Student: The target is ubiquitin-like protein 5: MIEVVCNDRLGKKARIKCNTDDTIRDLKKLIAAQTGTRWNKIVLKKWYTIFKDHISLGDYEIHYGMNLELYYQKNRIPSSCPSPSSHPHFPH

The starting antibody Fv, numbered sequentially along each chain, is: VH: EVKLVESGGGLVQPGGSLKLSCAASGINSDESADSWVRQTPEKRLEWVAYIGNGGKSKYYPDTVKGRFTISRDNAKNSLYLQMSSLRSEDTAMYYCARALLEGPTLELKVVWGAGTTVTVSS VL: DIQMTQSPSSLSASLGGKVTITCKASQDIYGFIAWYQHKPGKGPRLLIQYADDRQPDIPSRFTGSGSGRDYSFSISNLEPEDIAIYYCLQTLSGPTFGGGTQLEIK

This is the structural model for those sequences.
Amino acid sequence: MIEVVCNDRLGKKARIKCNTDDTIRDLKKLIAAQTGTRWNKIVLKKWYTIFKDHISLGDYEIHYGMNLELYYQKNRIPSSCPSPSSHPHFPH
Amino acid sequence: EVKLVESGGGLVQPGGSLKLSCAASGINSDESADSWVRQTPEKRLEWVAYIGNGGKSKYYPDTVKGRFTISRDNAKNSLYLQMSSLRSEDTAMYYCARALLEGPTLELKVVWGAGTTVTVSS
Amino acid sequence: DIQMTQSPSSLSASLGGKVTITCKASQDIYGFIAWYQHKPGKGPRLLIQYADDRQPDIPSRFTGSGSGRDYSFSISNLEPEDIAIYYCLQTLSGPTFGGGTQLEIK
């Protein structure tokens, strides 16, 4: 269990408890549940790295307290190849 | 105040090797993203290496992949670019840069050095 | 790699005037573009990120806009200090620069 901080362009923060086995898609769904937006409109990034939906938080080495850049978009950014990580897990 | 100073440039023959250093002073953070960017004699800029996420994420364009290695020593607050198999096309002014997220809104701040010259010539 | 086509390659304009520089990406970049100023003997200077977000110390006479593949950068009320080379940079994936625009003040 880790907590990440997702910061938008307006200075609002979303603090999300998640697992390193979760995928970026799972994290987007957790953010969407907290913020009231749709998960597939969410872009997560750290500087010059767009975090791809199928890759796990652990594979990106995302750690407790890490600040992520949160963007909302009108059109979905195309996904890349899936990670070999664990199964996606949808929150309840 | 964050300040970056490059060193290690010089004249080298094709096929040779060179290691560039970038000494950073000021805030040292595992959350920074550090880069090497070069300006060619034709005034084109090229992002040639980047290292982020505490040193665990690295990127190289195809033009230098396999020949250049970026590394970071957090204890010394220093950034390095190991260059090998140098070609005349690698002649450029090399800049280091540090990207930081600062303040309550995590605004992007990028600090640049003044550059060090690499000349690859017979 | 995402290619950035920047135009024009050079500009000449009068003090107090306005210039516009454009960049076209080889694919949609969703606003992940930055604009840089570069003067001889100095490192590049970030002016604008995410298409239209000026850095805190950058005057409002520098503006950016655009979406999709097509982006613009303008400098109004030109001053002598604005003589420089200007570059767009896509920041979506594997950052790549446009070819640059040399600005002269006549």

Tutor: Every structure and effect here is a model's prediction, untested by experiment.

Student: Is H:E31N + L:Y50R likely to harm binding?

Tutor: No, it is likely neutral, so the start remains the current lead. On the heavy chain, H:E31 forms a salt bridge with target K46; on the light chain, L:Y50 lies against target R9 and Y71. The variant cannot be placed reliably, leaving the tie unexplained.

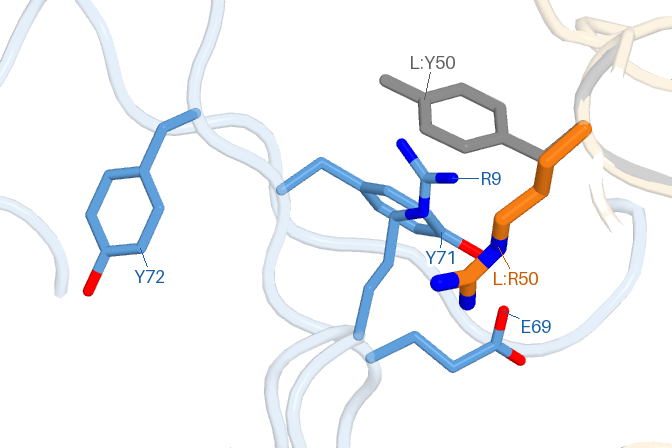
L:Y50R on the earlier pose near R9 and Y71, with the old side chain gray, the new orange and target residues blue. Dashes in these pictures mark polar contacts in a single prediction; the text follows the consensus of the predictions, so the two can differ.

Student: Say whether L:T91K raises binding.

Tutor: It doesn't; it lowers predicted binding. L:T91, in CDR-L3, rests against target Y48 and makes a backbone hydrogen bond to K45. The new pose is uncertain, but a second lysine beside K45 may be repelled.

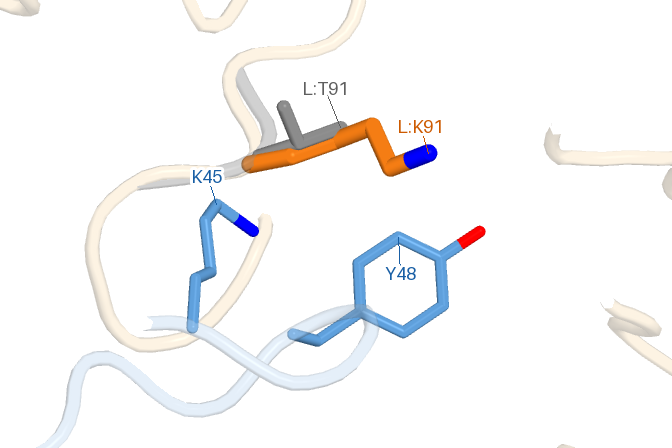
L:T91K on the earlier pose, near target K45 and Y48.

Student: Does H:Y50T + L:P95M make a better or a worse binder?

Tutor: A worse one, by prediction. H:Y50 in CDR-H2 and L:P95 in CDR-L3 both press on target Y48. No dependable pose emerges, though trading two rings for a short side chain and a flexible one could loosen that grip.

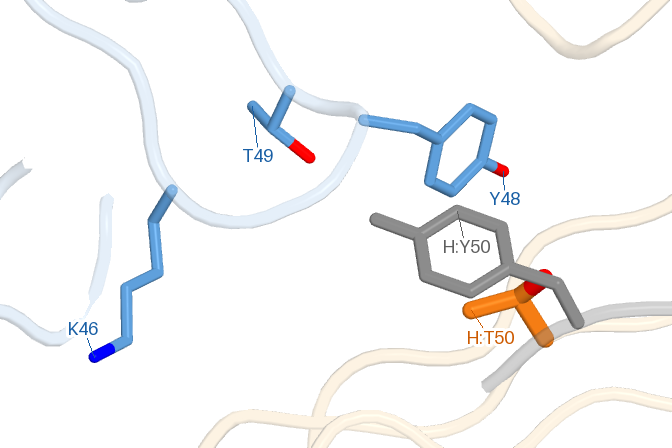
H:Y50T near target K46, Y48 and T49.

Student: Describe how L:Y50W + L:G94E binds compared with the current lead.

Tutor: More weakly, the model says, with no clear pose. Tryptophan may be too bulky where L:Y50 meets target R9 and Y71, or glutamate may crowd Y48, which L:G94 only grazes.

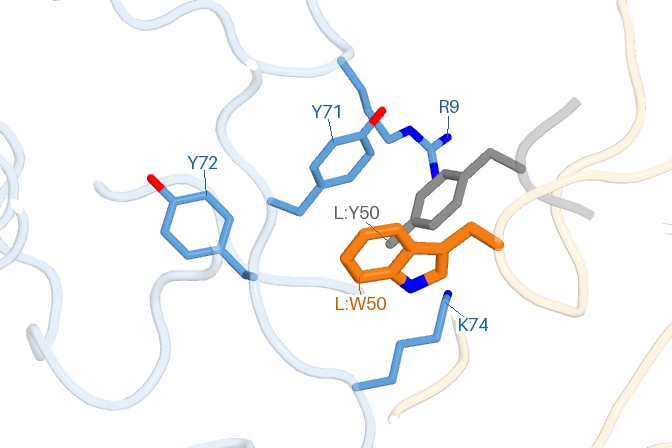
L:Y50W near target R9, Y71, Y72 and K74.

Student: Is H:K56S + L:T91D likely to be harmful?

Tutor: No, likely neutral, and the current lead stays. H:K56 leans on target E61, while L:T91 meets K45 and Y48. The new contacts are unresolved. An acid may suit K45 better than lysine does, but the paired mutation blurs that comparison.

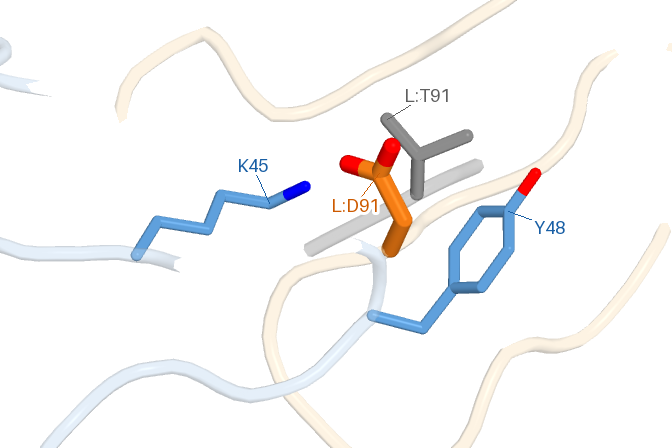
L:T91D near target K45 and Y48.

Student: Does H:N53Y + H:K56N + L:Y30L raise binding?

Tutor: No, predicted binding falls. In the current lead, H:N53 skims target H63 and M66, H:K56 meets E61, and L:Y30 covers I77 and P78. With three mutations and no trustworthy pose, the cause stays open.

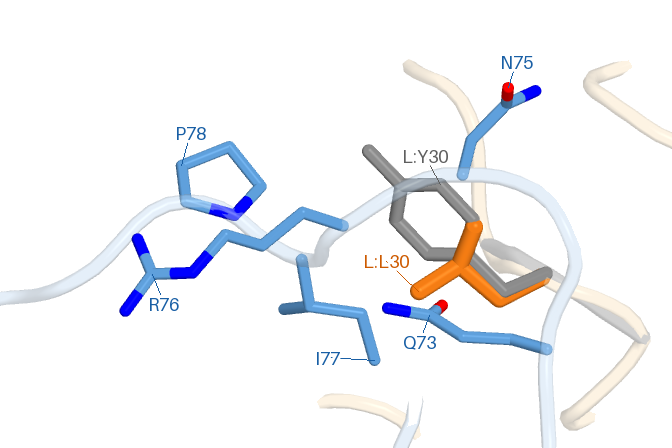
L:Y30L on the earlier pose, near target I77 and P78.

Student: Is H:Y50Q + H:L101Y + L:F32R a better or a worse binder?

Tutor: Worse, as modelled. H:Y50 contacts target Y48, H:L101 contacts W47, and L:F32 nestles among V43, K45, I50 and Y71. The variant's placement is unclear, but arginine seems ill suited to a largely nonpolar patch that already holds a positive charge.

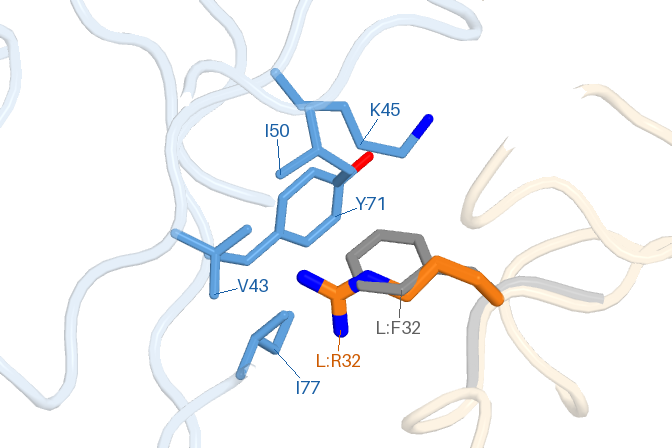
L:F32R on the earlier pose, near target V43, K45, I50 and Y71.

Student: How does H:S32Y + H:P104Y + H:E107G compare with the current lead?

Tutor: It is predicted to bind more tightly and becomes the current lead. The new residues only brush the target: H:Y32 at W47, H:Y104 at L10 and G11, H:G107 at Y71. However, the pose shifts, bringing H:L106 against D8 and R9, and H:L108 against Y48. Removing a proline and adding a glycine may let CDR-H3 settle differently, though no mutation is isolated.

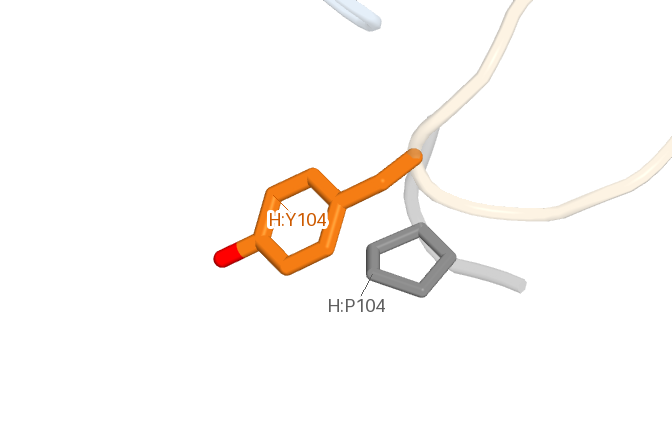
H:P104Y with the old binder laid onto the new pose, and no target residue close enough to draw.

Student: Is H:A33L likely to hurt binding?

Tutor: No, it likely helps, and it is carried forward. Alanine at this CDR-H1 position touches only target W47, whereas leucine reaches both W47 and Y48. That extra nonpolar packing apparently outweighs losing the contact of H:L106 with D8 and the salt bridge from L:D52 to R9.

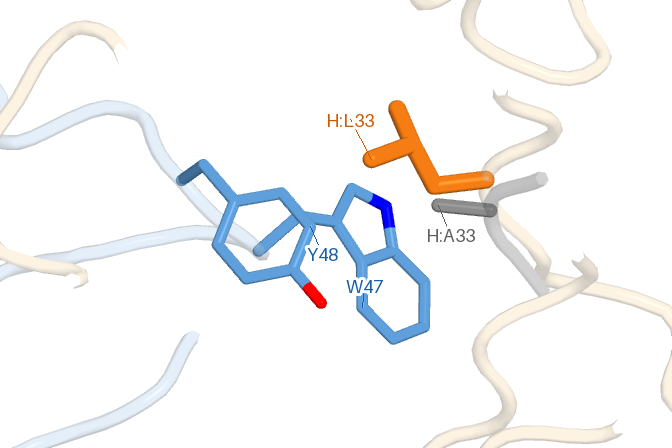
H:A33L beside target W47 and Y48.

Student: Say whether H:E31D + L:D53E raises binding.

Tutor: It does in the model, giving a new current lead. H:D31 keeps the salt bridge to target K46 and hydrogen-bonds to N67, which glutamate merely lay against. L:E53 only grazes R9, where aspartate formed a salt bridge. Elsewhere, H:L101 gains contact with N7, and L:L92 a backbone hydrogen bond to K45. The shorter acid at H:31 plausibly fits better, but the credit belongs to the pair.

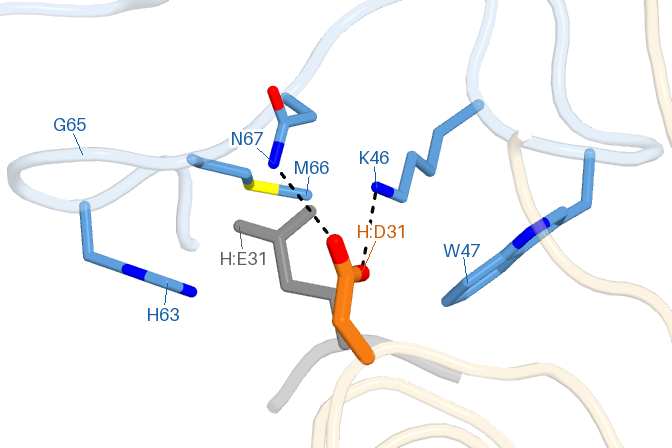
H:E31D near target K46, W47 and N67.

Student: Does H:G107N + L:F32A + L:L92P give a better or a worse binder?

Tutor: A far worse one, by prediction, with no reliable pose. H:G107 has no lasting contact to lose. Alanine, though, removes the ring lying against target V43, K45 and Y71. Proline lacks a backbone NH and could disturb the hold of L:L92 on K45 and I50.

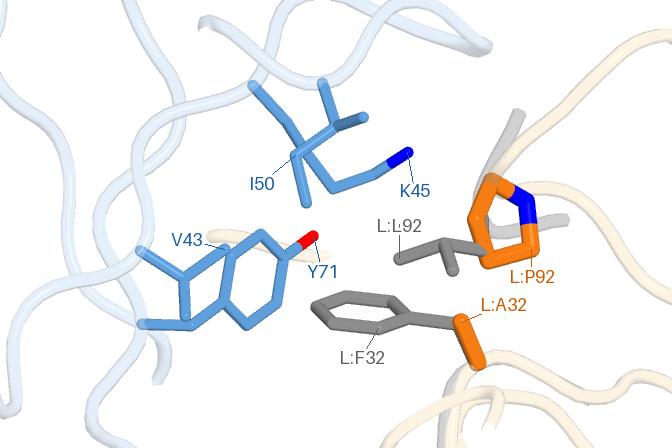
L:L92P and L:F32A on the earlier pose, near target V43, K45, I50 and Y71.

Student: Describe how H:Y104F + L:L92F + L:P95Y binds relative to the current lead.

Tutor: Much more weakly, the model predicts. H:F104 just skims target R9. L:F92 keeps I50 but loses the hydrogen bond to K45, and L:Y95 only brushes W47 and Y48, where proline sat snugly on Y48. L:T91 also leaves Y48, and H:L101 leaves N7. New bonds from H:L106 to R9 and L:D52 to K74 seem not to offset a crowded CDR-L3.

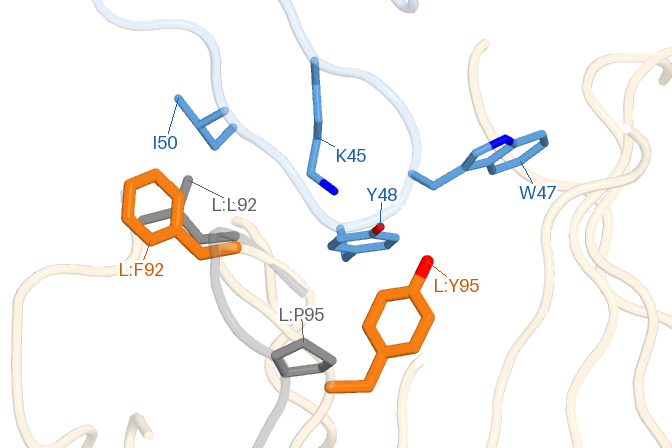
L:L92F and L:P95Y near target K45, W47, Y48 and I50.

Student: Is L:P95W likely to be harmful?

Tutor: Yes, likely harmful. Tryptophan reaches target W47 as well as Y48, but the pose moves, and both H:W47 and L:T91 lose Y48. L:Y50 gains Y72 and K74, and L:D52 pairs with K74, without rescuing it. Compact proline probably leaves room for its neighbours around Y48, consistent with the methionine and tyrosine variants.

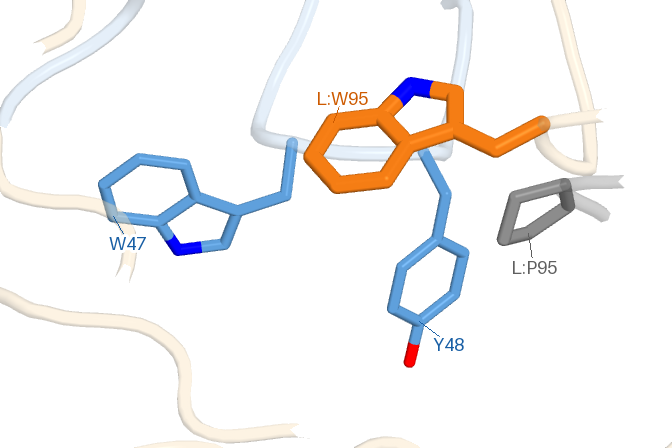
L:P95W beside target W47 and Y48.

Student: Does H:D31F + L:E53D raise binding?

Tutor: No, predicted binding drops sharply, and the pose is unresolved. Phenylalanine cannot reproduce the bonds from H:D31 to target K46 and N67. That is the likelier cause, since L:D53, near R9, simply restores a residue from earlier leads.

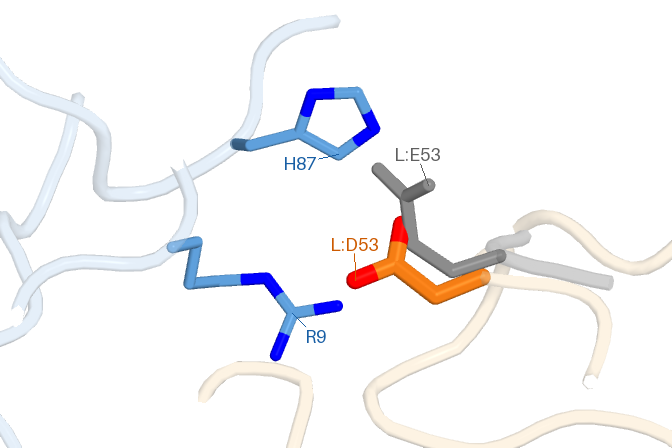
L:E53D on the earlier pose, near target R9 and H87.

Student: Is L:Y30L + L:L92V a better or a worse binder?

Tutor: A better one, as computed, and it becomes the current lead. L:L30 gives up tyrosine's contact with target I77 and grazes I50. L:V92 keeps I50 but loses the hydrogen bond to K45, while L:F32 gains I50. Smaller neighbours may let that ring seat better. L:Y30L also appears in a losing round, so context seems to matter.

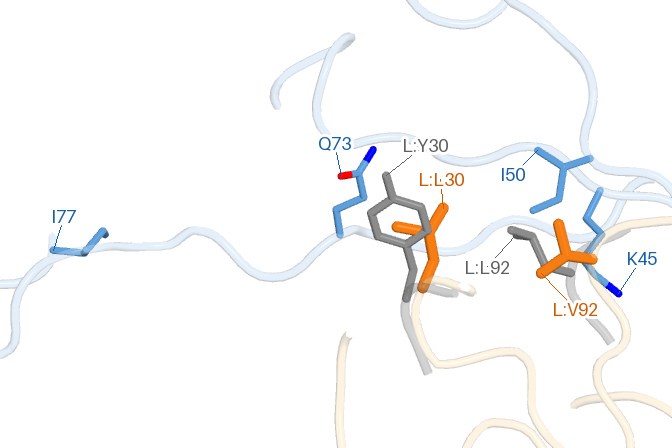
L:L92V and L:Y30L near target K45, I50 and I77.

Student: How does H:D31I bind compared with the current lead?

Tutor: Far more weakly, by prediction. Isoleucine loses both bonds to target K46 and N67 and finds no stable replacement. The pose shifts: H:Y32 picks up W47 and E69, but H:A99 and H:L108 lose W47. This lone mutation suggests that aspartate's polar bonds help hold the heavy chain in place.

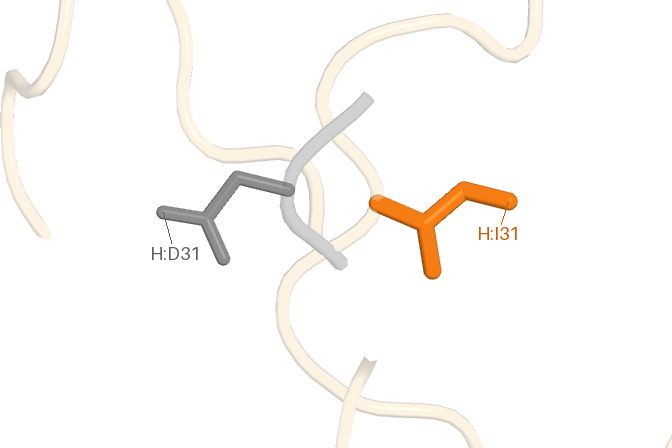
H:D31I with the old binder laid onto the new pose, and no target residue close enough to draw.

Student: Is H:D31Y + H:K56E likely to harm binding?

Tutor: Yes, likely very harmful. H:Y31 loses the bonds to target K46 and N67, and H:E56 loses lysine's light touch on E61, which might repel it. The binder shifts, taking H:L33 and H:A99 off W47, and H:W47 off Y48.

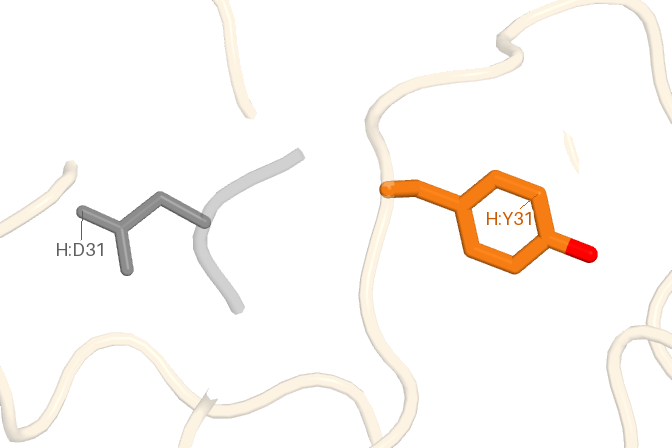
H:D31Y with the old binder laid onto the new pose, and no target residue close enough to draw.

Student: Which design is best overall?

Tutor: The one carrying H:E31D + H:S32Y + H:A33L + H:P104Y + H:E107G + L:Y30L + L:D53E + L:L92V. It is predicted to bind far better than the start, with moderate confidence in its interface: VH: EVKLVESGGGLVQPGGSLKLSCAASGINSDDYLDSWVRQTPEKRLEWVAYIGNGGKSKYYPDTVKGRFTISRDNAKNSLYLQMSSLRSEDTAMYYCARALLEGYTLGLKVVWGAGTTVTVSS VL: DIQMTQSPSSLSASLGGKVTITCKASQDILGFIAWYQHKPGKGPRLLIQYADERQPDIPSRFTGSGSGRDYSFSISNLEPEDIAIYYCLQTVSGPTFGGGTQLEIK

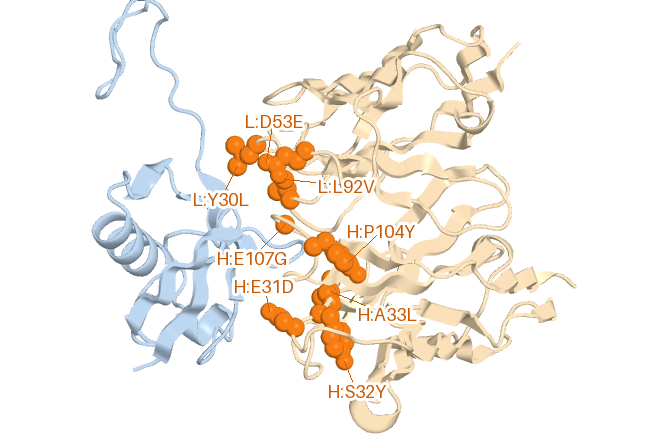
The whole final complex, with the target pale blue, the binder pale orange and side chains that differ from the start as orange spheres.

Student: What does this target want from a binder?

Tutor: The predictions favor close, mostly nonpolar packing around target W47 and Y48. H:L33 spans both; H:A99, H:L101 and H:L108 meet W47; and H:W47, H:Y50, L:T91 and L:P95 surround Y48. Nearby, they favor aromatic L:F32 against V43, K45, I50 and Y71, with compact L:V92 on I50.

Target K46 and N67 suit a short acid at H:31, although asparagine is tolerated in one early pair. Target R9 is met by H:L106, L:Y50 and L:E53, which forms a salt bridge in the final model.

They disfavor hydrophobic or aromatic residues at H:31, lysine at L:91 and bulk at L:95. On evidence from combined mutations only, avoid also removing the rings of L:F32 and H:Y50, or placing proline or phenylalanine at L:92.